The starting design was a 122-residue nanobody (VHH) modelled against a C40 family peptidase from Mycobacterium. Its CDR3 lay across a helix and neighbouring strand and loop residues of the target, while CDR1, CDR2 and part of the framework met the adjoining loops. All structures and binding outcomes here were predicted by computation, and none was measured in an experiment.

Target sequence: MPPGRGGQAVQAALSKLGRPYVWGAKGPSAFDCSGLTGWAWRQAGVQLGPDTYTQVNQGVAVPPGEVRAGDLIFPKASYDGRGPGHVMLAISSTQVVHAPQTGDVVRIAPMPPGFIARRPVAT

Starting nanobody: EVKLVESGGGLVQPGGSLRLSCAASGFTVSTYYMAWYRQTPGKQRDLVADIKPDGEIAYGDSVKGRFTISRDNTKNTVYLQMNSLKPEDTAVYYCTAININPANLENLKMSWGQGTQVTVSS

This is the structural model for those sequences.
Amino acid sequence: MPPGRGGQAVQAALSKLGRPYVWGAKGPSAFDCSGLTGWAWRQAGVQLGPDTYTQVNQGVAVPPGEVRAGDLIFPKASYDGRGPGHVMLAISSTQVVHAPQTGDVVRIAPMPPGFIARRPVAT
Amino acid sequence: EVKLVESGGGLVQPGGSLRLSCAASGFTVSTYYMAWYRQTPGKQRDLVADIKPDGEIAYGDSVKGRFTISRDNTKNTVYLQMNSLKPEDTAVYYCTAININPANLENLKMSWGQGTQVTVSS
């Protein structure tokens, strides 16, 4: 089955597994957390904001039990006084891909136990 | 059925070398994302090295320059050559695999081996 926009974003992000995390980077050779999600969704034709604090307000809210490929995942543990400090891209209901931190690479990880989810939509 | 069997771990002195092997069955290693992760007690698994179907490789910062991932398609096996080993490298090392080009993204699943212990101590 051909992927929808969320599936296209996931395929794009998976093509970047192993690329380095660099703070402020937005692809295609290096990424920070919101740079990866932004770059991935741009490959699917959807423009996201430049940081987690913008991205957390985009698209539509998604109940945790309805998460699907392409949804933006904001771990509750990453929240500071302004909002989430981290964002991930759902591969499925159980797995994410993200650029985690300086010294690490774009990689797959389990879905965090507590999160807010958003589904980007074409605007 | 995807199956991964790690081997090659053991006890080694600081500065020594080990070569880990991950023998795969149920799929062809050249068509999957393949990686080595490691885990110390009380911590999450950390990426050590990966190799993608197109041959692109990445390393965790703490192992760059000391570890080398490779694959042998004729033996359907992925290797991790570990040189200049340090006590900080002590961990259980896991091989993992995932098909990053599946027909159905809803069924993506990371497969894991049982792990092989590496202990670096004098």

Residues are numbered sequentially along each chain, not by an antibody scheme. In CDR3, I100 rested on target L14, L105 on target G7 and V10, L108 on target I91, and M110 on target I108. Y33 of CDR1 and K52 of CDR2 both leaned on target L17, with K52 also hydrogen-bonding to its backbone. Elsewhere in CDR2, E56 formed a salt bridge with target R19, and A58 sat against target G18. Framework residues L47 and D61 touched target V105 and G103, respectively. Each mutant was made from, and compared with, the best design up to that point, called the parent sequence.

## Mutant 1: I100->Y

The CDR3 replacement I100->Y lowered computed binding. The isoleucine had packed against L14 on the target helix, and with tyrosine the nanobody could not be placed reliably. A long aromatic side chain with a polar tip may have fitted poorly in this aliphatic contact.

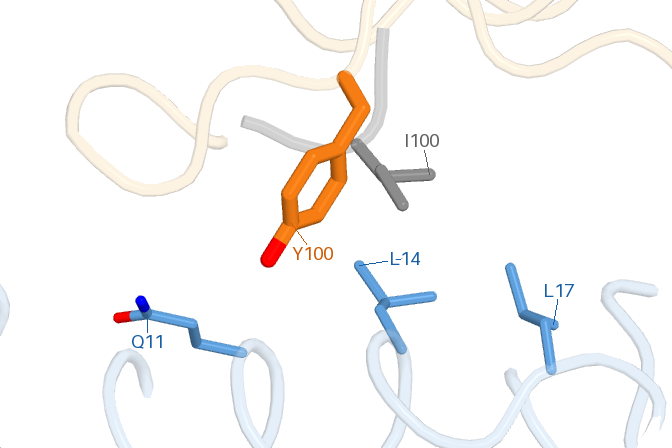
Binder I100->Y, with the old side chain in gray, the new one in orange, and target Q11, L14 and L17 in blue. Each close-up shows one of several predicted models, with close polar atoms joined by dashes; only those that persist from model to model count as bonds in the text.

## Mutant 2: E56->Y and L108->W

Together, E56->Y in CDR2 and L108->W in CDR3 were predicted to impair binding. The first removed the charge that paired with target R19, and the second put a much larger group where leucine had met target I91. No dependable binding mode emerged, and either replacement could have been responsible.

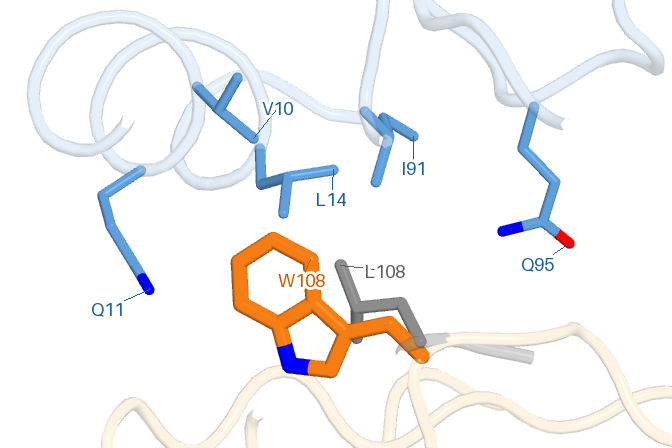
Binder L108->W, laid onto the parent's pose, with target V10, Q11, L14, I91 and Q95.

## Mutant 3: E56->Q and L108->Y

With E56->Q and L108->Y, computed binding went down, and the geometry of the complex was uncertain. Glutamine kept roughly the shape of glutamate but could not form a salt bridge with target R19, while tyrosine brought a ring to the contact with target I91. Lost charge and added bulk again could not be told apart.

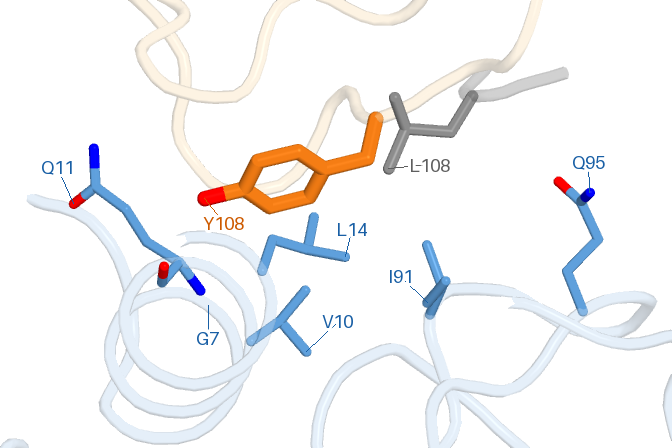
Binder L108->Y among target residues including L14, I91 and Q95.

## Mutant 4: L105->H and M110->W

Combining L105->H and M110->W in CDR3 reduced computed binding. Leucine had covered target G7 and V10, and methionine had lain on target I108, but the mutant settled into no convincing position. Histidine's polarity or tryptophan's size might have disturbed these nonpolar contacts.

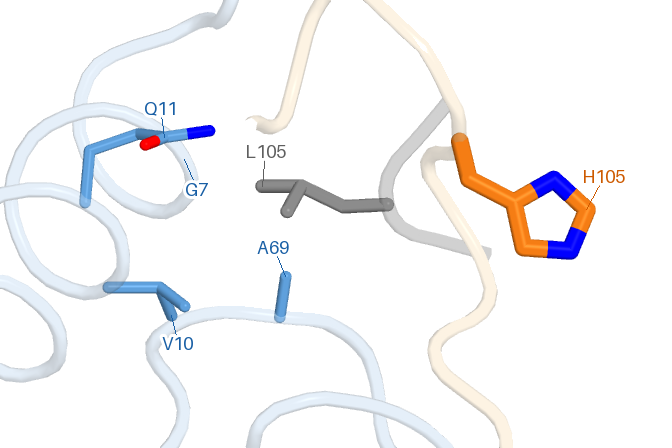
Binder L105->H, superimposed on the parent's pose, with target G7, V10, Q11 and A69.

## Mutant 5: D50->K

D50->K in CDR2 was predicted to impair binding. The aspartate had only grazed target L17 and G18, yet the lysine mutant had no well-defined placement. One possible reason was that a long, positive side chain was unwelcome near target R19.

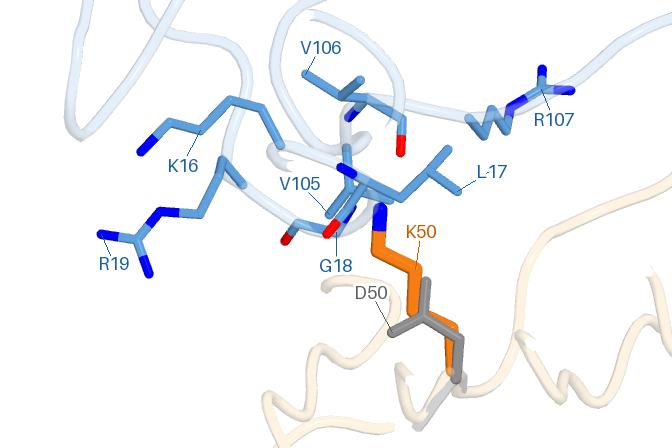
Binder D50->K, laid onto the parent's pose, with target residues including L17, G18, R19 and V105.

## Mutant 6: A58->T

After A58->T in CDR2, computed binding fell. Alanine had sat against target G18, where the lack of a side chain allows a close approach to the backbone. Branched threonine may have been too large there, although the modelled complex was too uncertain to show a clash.

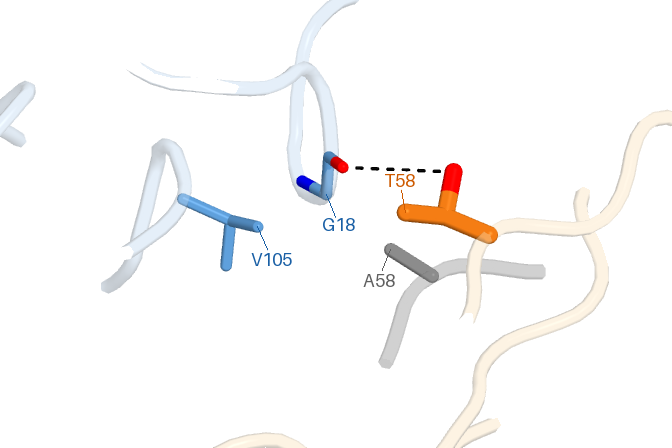
Binder A58->T with target G18 and V105.

## Mutant 7: D50->S

The replacement D50->S sent computed binding down and left the nanobody's orientation unresolved. Aspartate's marginal contact with target L17 and G18 did not explain this. Since both small serine and long lysine fared worse, loss of the negative charge seemed a likelier common cause than size.

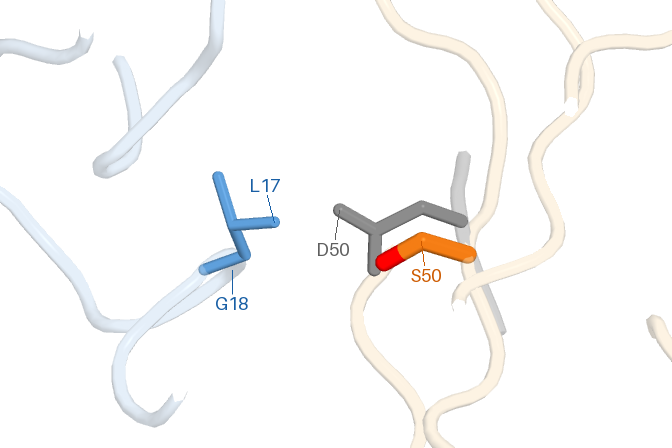
Binder D50->S beside target L17 and G18.

## Mutant 8: K52->E

Reversing a CDR2 charge with K52->E was predicted to impair binding. Lysine had lain against target L17 and hydrogen-bonded to its backbone, whereas the mutant gave no trustworthy interface. Glutamate normally cannot donate a side-chain hydrogen bond, which may have cost it that link.

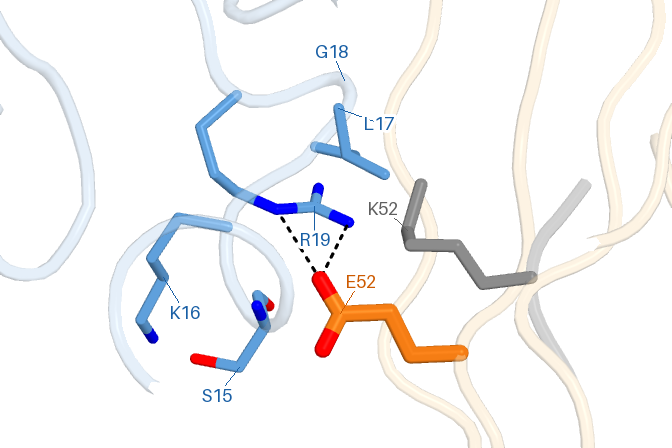
Binder K52->E with the target stretch from S15 to R19.

## Mutant 9: L105->F

With L105->F in CDR3, computed binding went up sharply. Phenylalanine kept leucine's contacts with target G7 and V10 and also reached target Q11, A69 and I91. Next to it, binder E106 gained hydrogen bonds to the backbone and side chain of target S93. The broad nonpolar ring probably filled the space between the helix and nearby loops more completely. This mutant became the parent sequence.

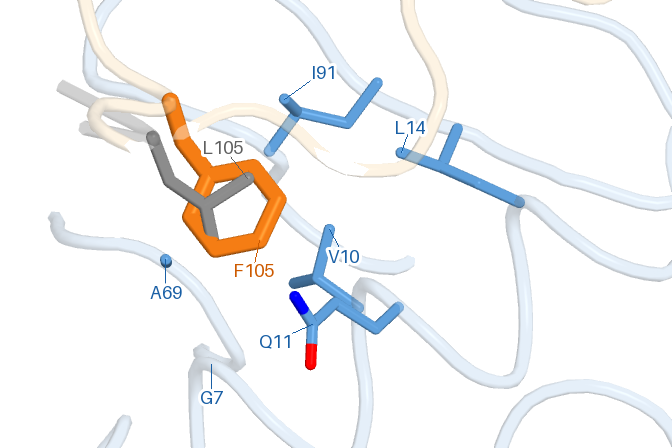
Binder L105->F with target G7, V10, Q11, L14, A69 and I91.

## Mutant 10: Y33->F

Y33->F, which removed a hydroxyl from CDR1, lowered computed binding. The ring's contact moved from target L17 to S15. The framework also lost the hydrogen bonds from Q44 to target D104 and from the R45 backbone to target R107, both present in the parent sequence, along with the packing of L47 on target V105. These distant losses suggested that the hydroxyl helped set the angle of the whole nanobody.

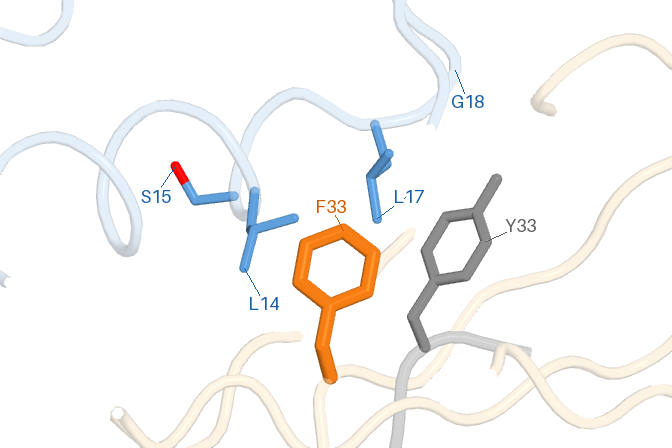
Binder Y33->F with target L14, S15, L17 and G18.

## Mutant 11: K52->H

K52->H was predicted to improve binding. In the parent sequence, lysine touched target S15 and bonded to the backbone of target L17, but held its positive charge close to target R19. Histidine kept both contacts and added packing against target L17, while framework D46 gained a salt bridge with target R107. A largely neutral hydrogen-bond donor plausibly preserved the backbone link without the repulsion. H52 was carried forward alongside F105.

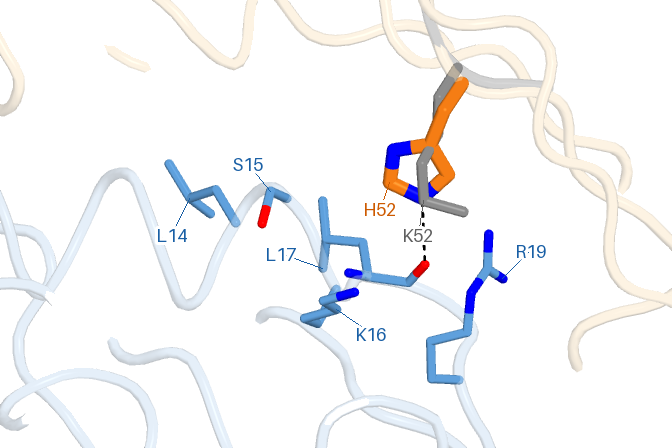
Binder K52->H with target residues including S15, L17 and R19.

## Mutant 12: Y33->W and H52->K

Pairing Y33->W with the reversion H52->K drove computed binding far down. Tryptophan still rested on target L17. Lysine kept the backbone hydrogen bond, but packed against target S15 and K16 instead of S15 and L17, and again sat near target R19. Framework Q44, R45 and D46 lost their polar links to target D104 and R107. Given mutant 11, lysine probably caused part of the drop, but tryptophan's share was not isolated.

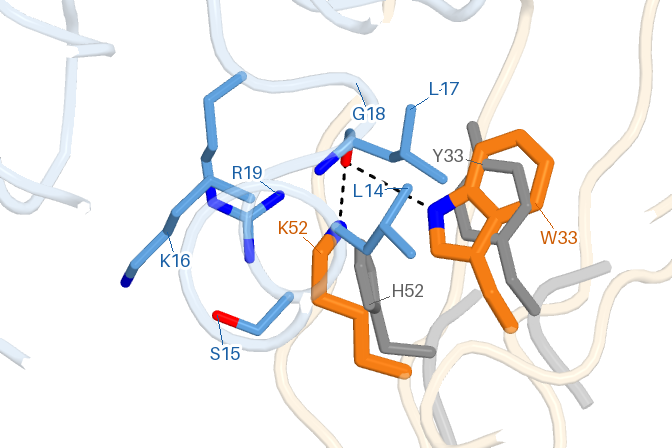
Binder Y33->W and H52->K with the target stretch from L14 to R19.

## Mutant 13: I98->V and N99->D

The CDR3 replacements I98->V and N99->D raised computed binding. Isoleucine had only brushed target L17 and I108, whereas valine packed against I108. Binder position 99 made no consistent target contact before or after. Binder A58, P102 and L108 gained packing on target G18, Q11 and I108, respectively, while a salt bridge from D50 to target R19 and the E106 bonds to target S93 disappeared. The loop may have settled more snugly, though neither replacement could be credited alone. Both entered the parent sequence.

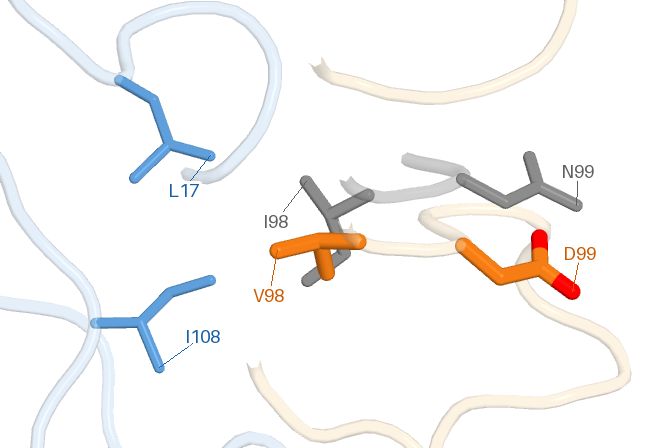
Binder I98->V and N99->D with target L17 and I108.

## Mutant 14: I100->A

I100->A was predicted to impair binding severely. With most of the side chain that covered target L14 gone, the nanobody found no reliable seat. Taken with the tyrosine mutant, this suggested a need for a medium-sized aliphatic group here.

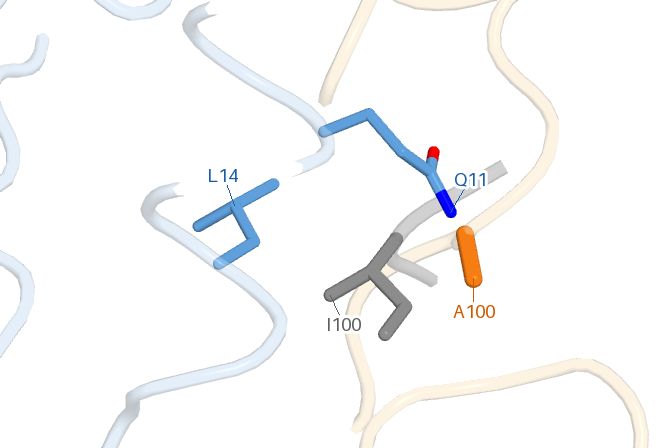
Binder I100->A with target Q11 and L14.

## Mutant 15: D50->M and P102->S

With D50->M in CDR2 and P102->S in CDR3, computed binding dropped steeply. Methionine packed against target G18, which aspartate had only skimmed, but serine kept little of proline's contact with target Q11. Binder F105 traded target L14 for A69, and binder A58 and L108 lost their packing on target G18 and I108, respectively. Loss of the charge, of proline's rigidity, or of both may have loosened the fit.

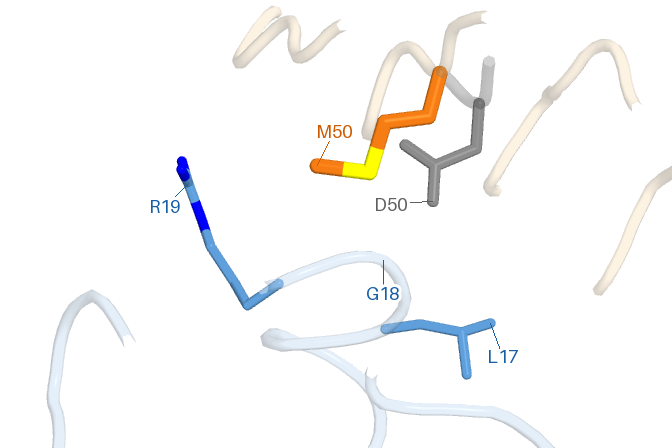
Binder D50->M with target L17, G18 and R19.

## The final design and the target's preferences

Mutant 13 was the best design overall. It carried K52->H, I98->V, N99->D and L105->F, and its computed binding was far above that of the start, with a confidently modelled interface.

Final nanobody: EVKLVESGGGLVQPGGSLRLSCAASGFTVSTYYMAWYRQTPGKQRDLVADIHPDGEIAYGDSVKGRFTISRDNTKNTVYLQMNSLKPEDTAVYYCTAVDINPANFENLKMSWGQGTQVTVSS

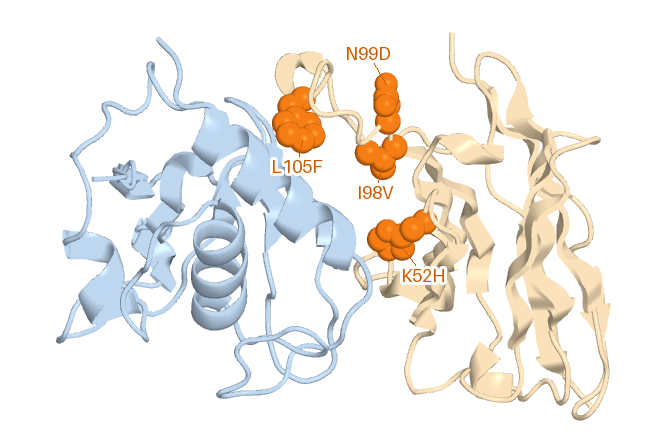
The whole final complex, with the target in pale blue, the binder in pale orange, and the side chains that differ from the start as orange spheres.

The predictions favored a nonpolar CDR3 face. Binder F105 spread over the target helix and I91, I100 covered target L14, and P102 met target Q11. Binder V98 (introduced with D99), L108 and M110 gathered around target I108. At the target's L17 to R19 loop, they favored tyrosine at binder position 33, a largely neutral hydrogen-bond donor at 52, aspartate at 50 and a small residue at 58, with E56 retained opposite target R19. The framework completed the interface through polar links from Q44, R45 and D46 to target D104 and R107, and through L47 on target G18 and V105.

The predictions argued against tyrosine or alanine at binder position 100, glutamate or lysine at 52, threonine at 58, and removal of the Y33 hydroxyl or the D50 charge. Large aromatics at 108 and 110, and the loss of E56 or P102, also appeared only in poorer mutants, but those replacements were never tested alone.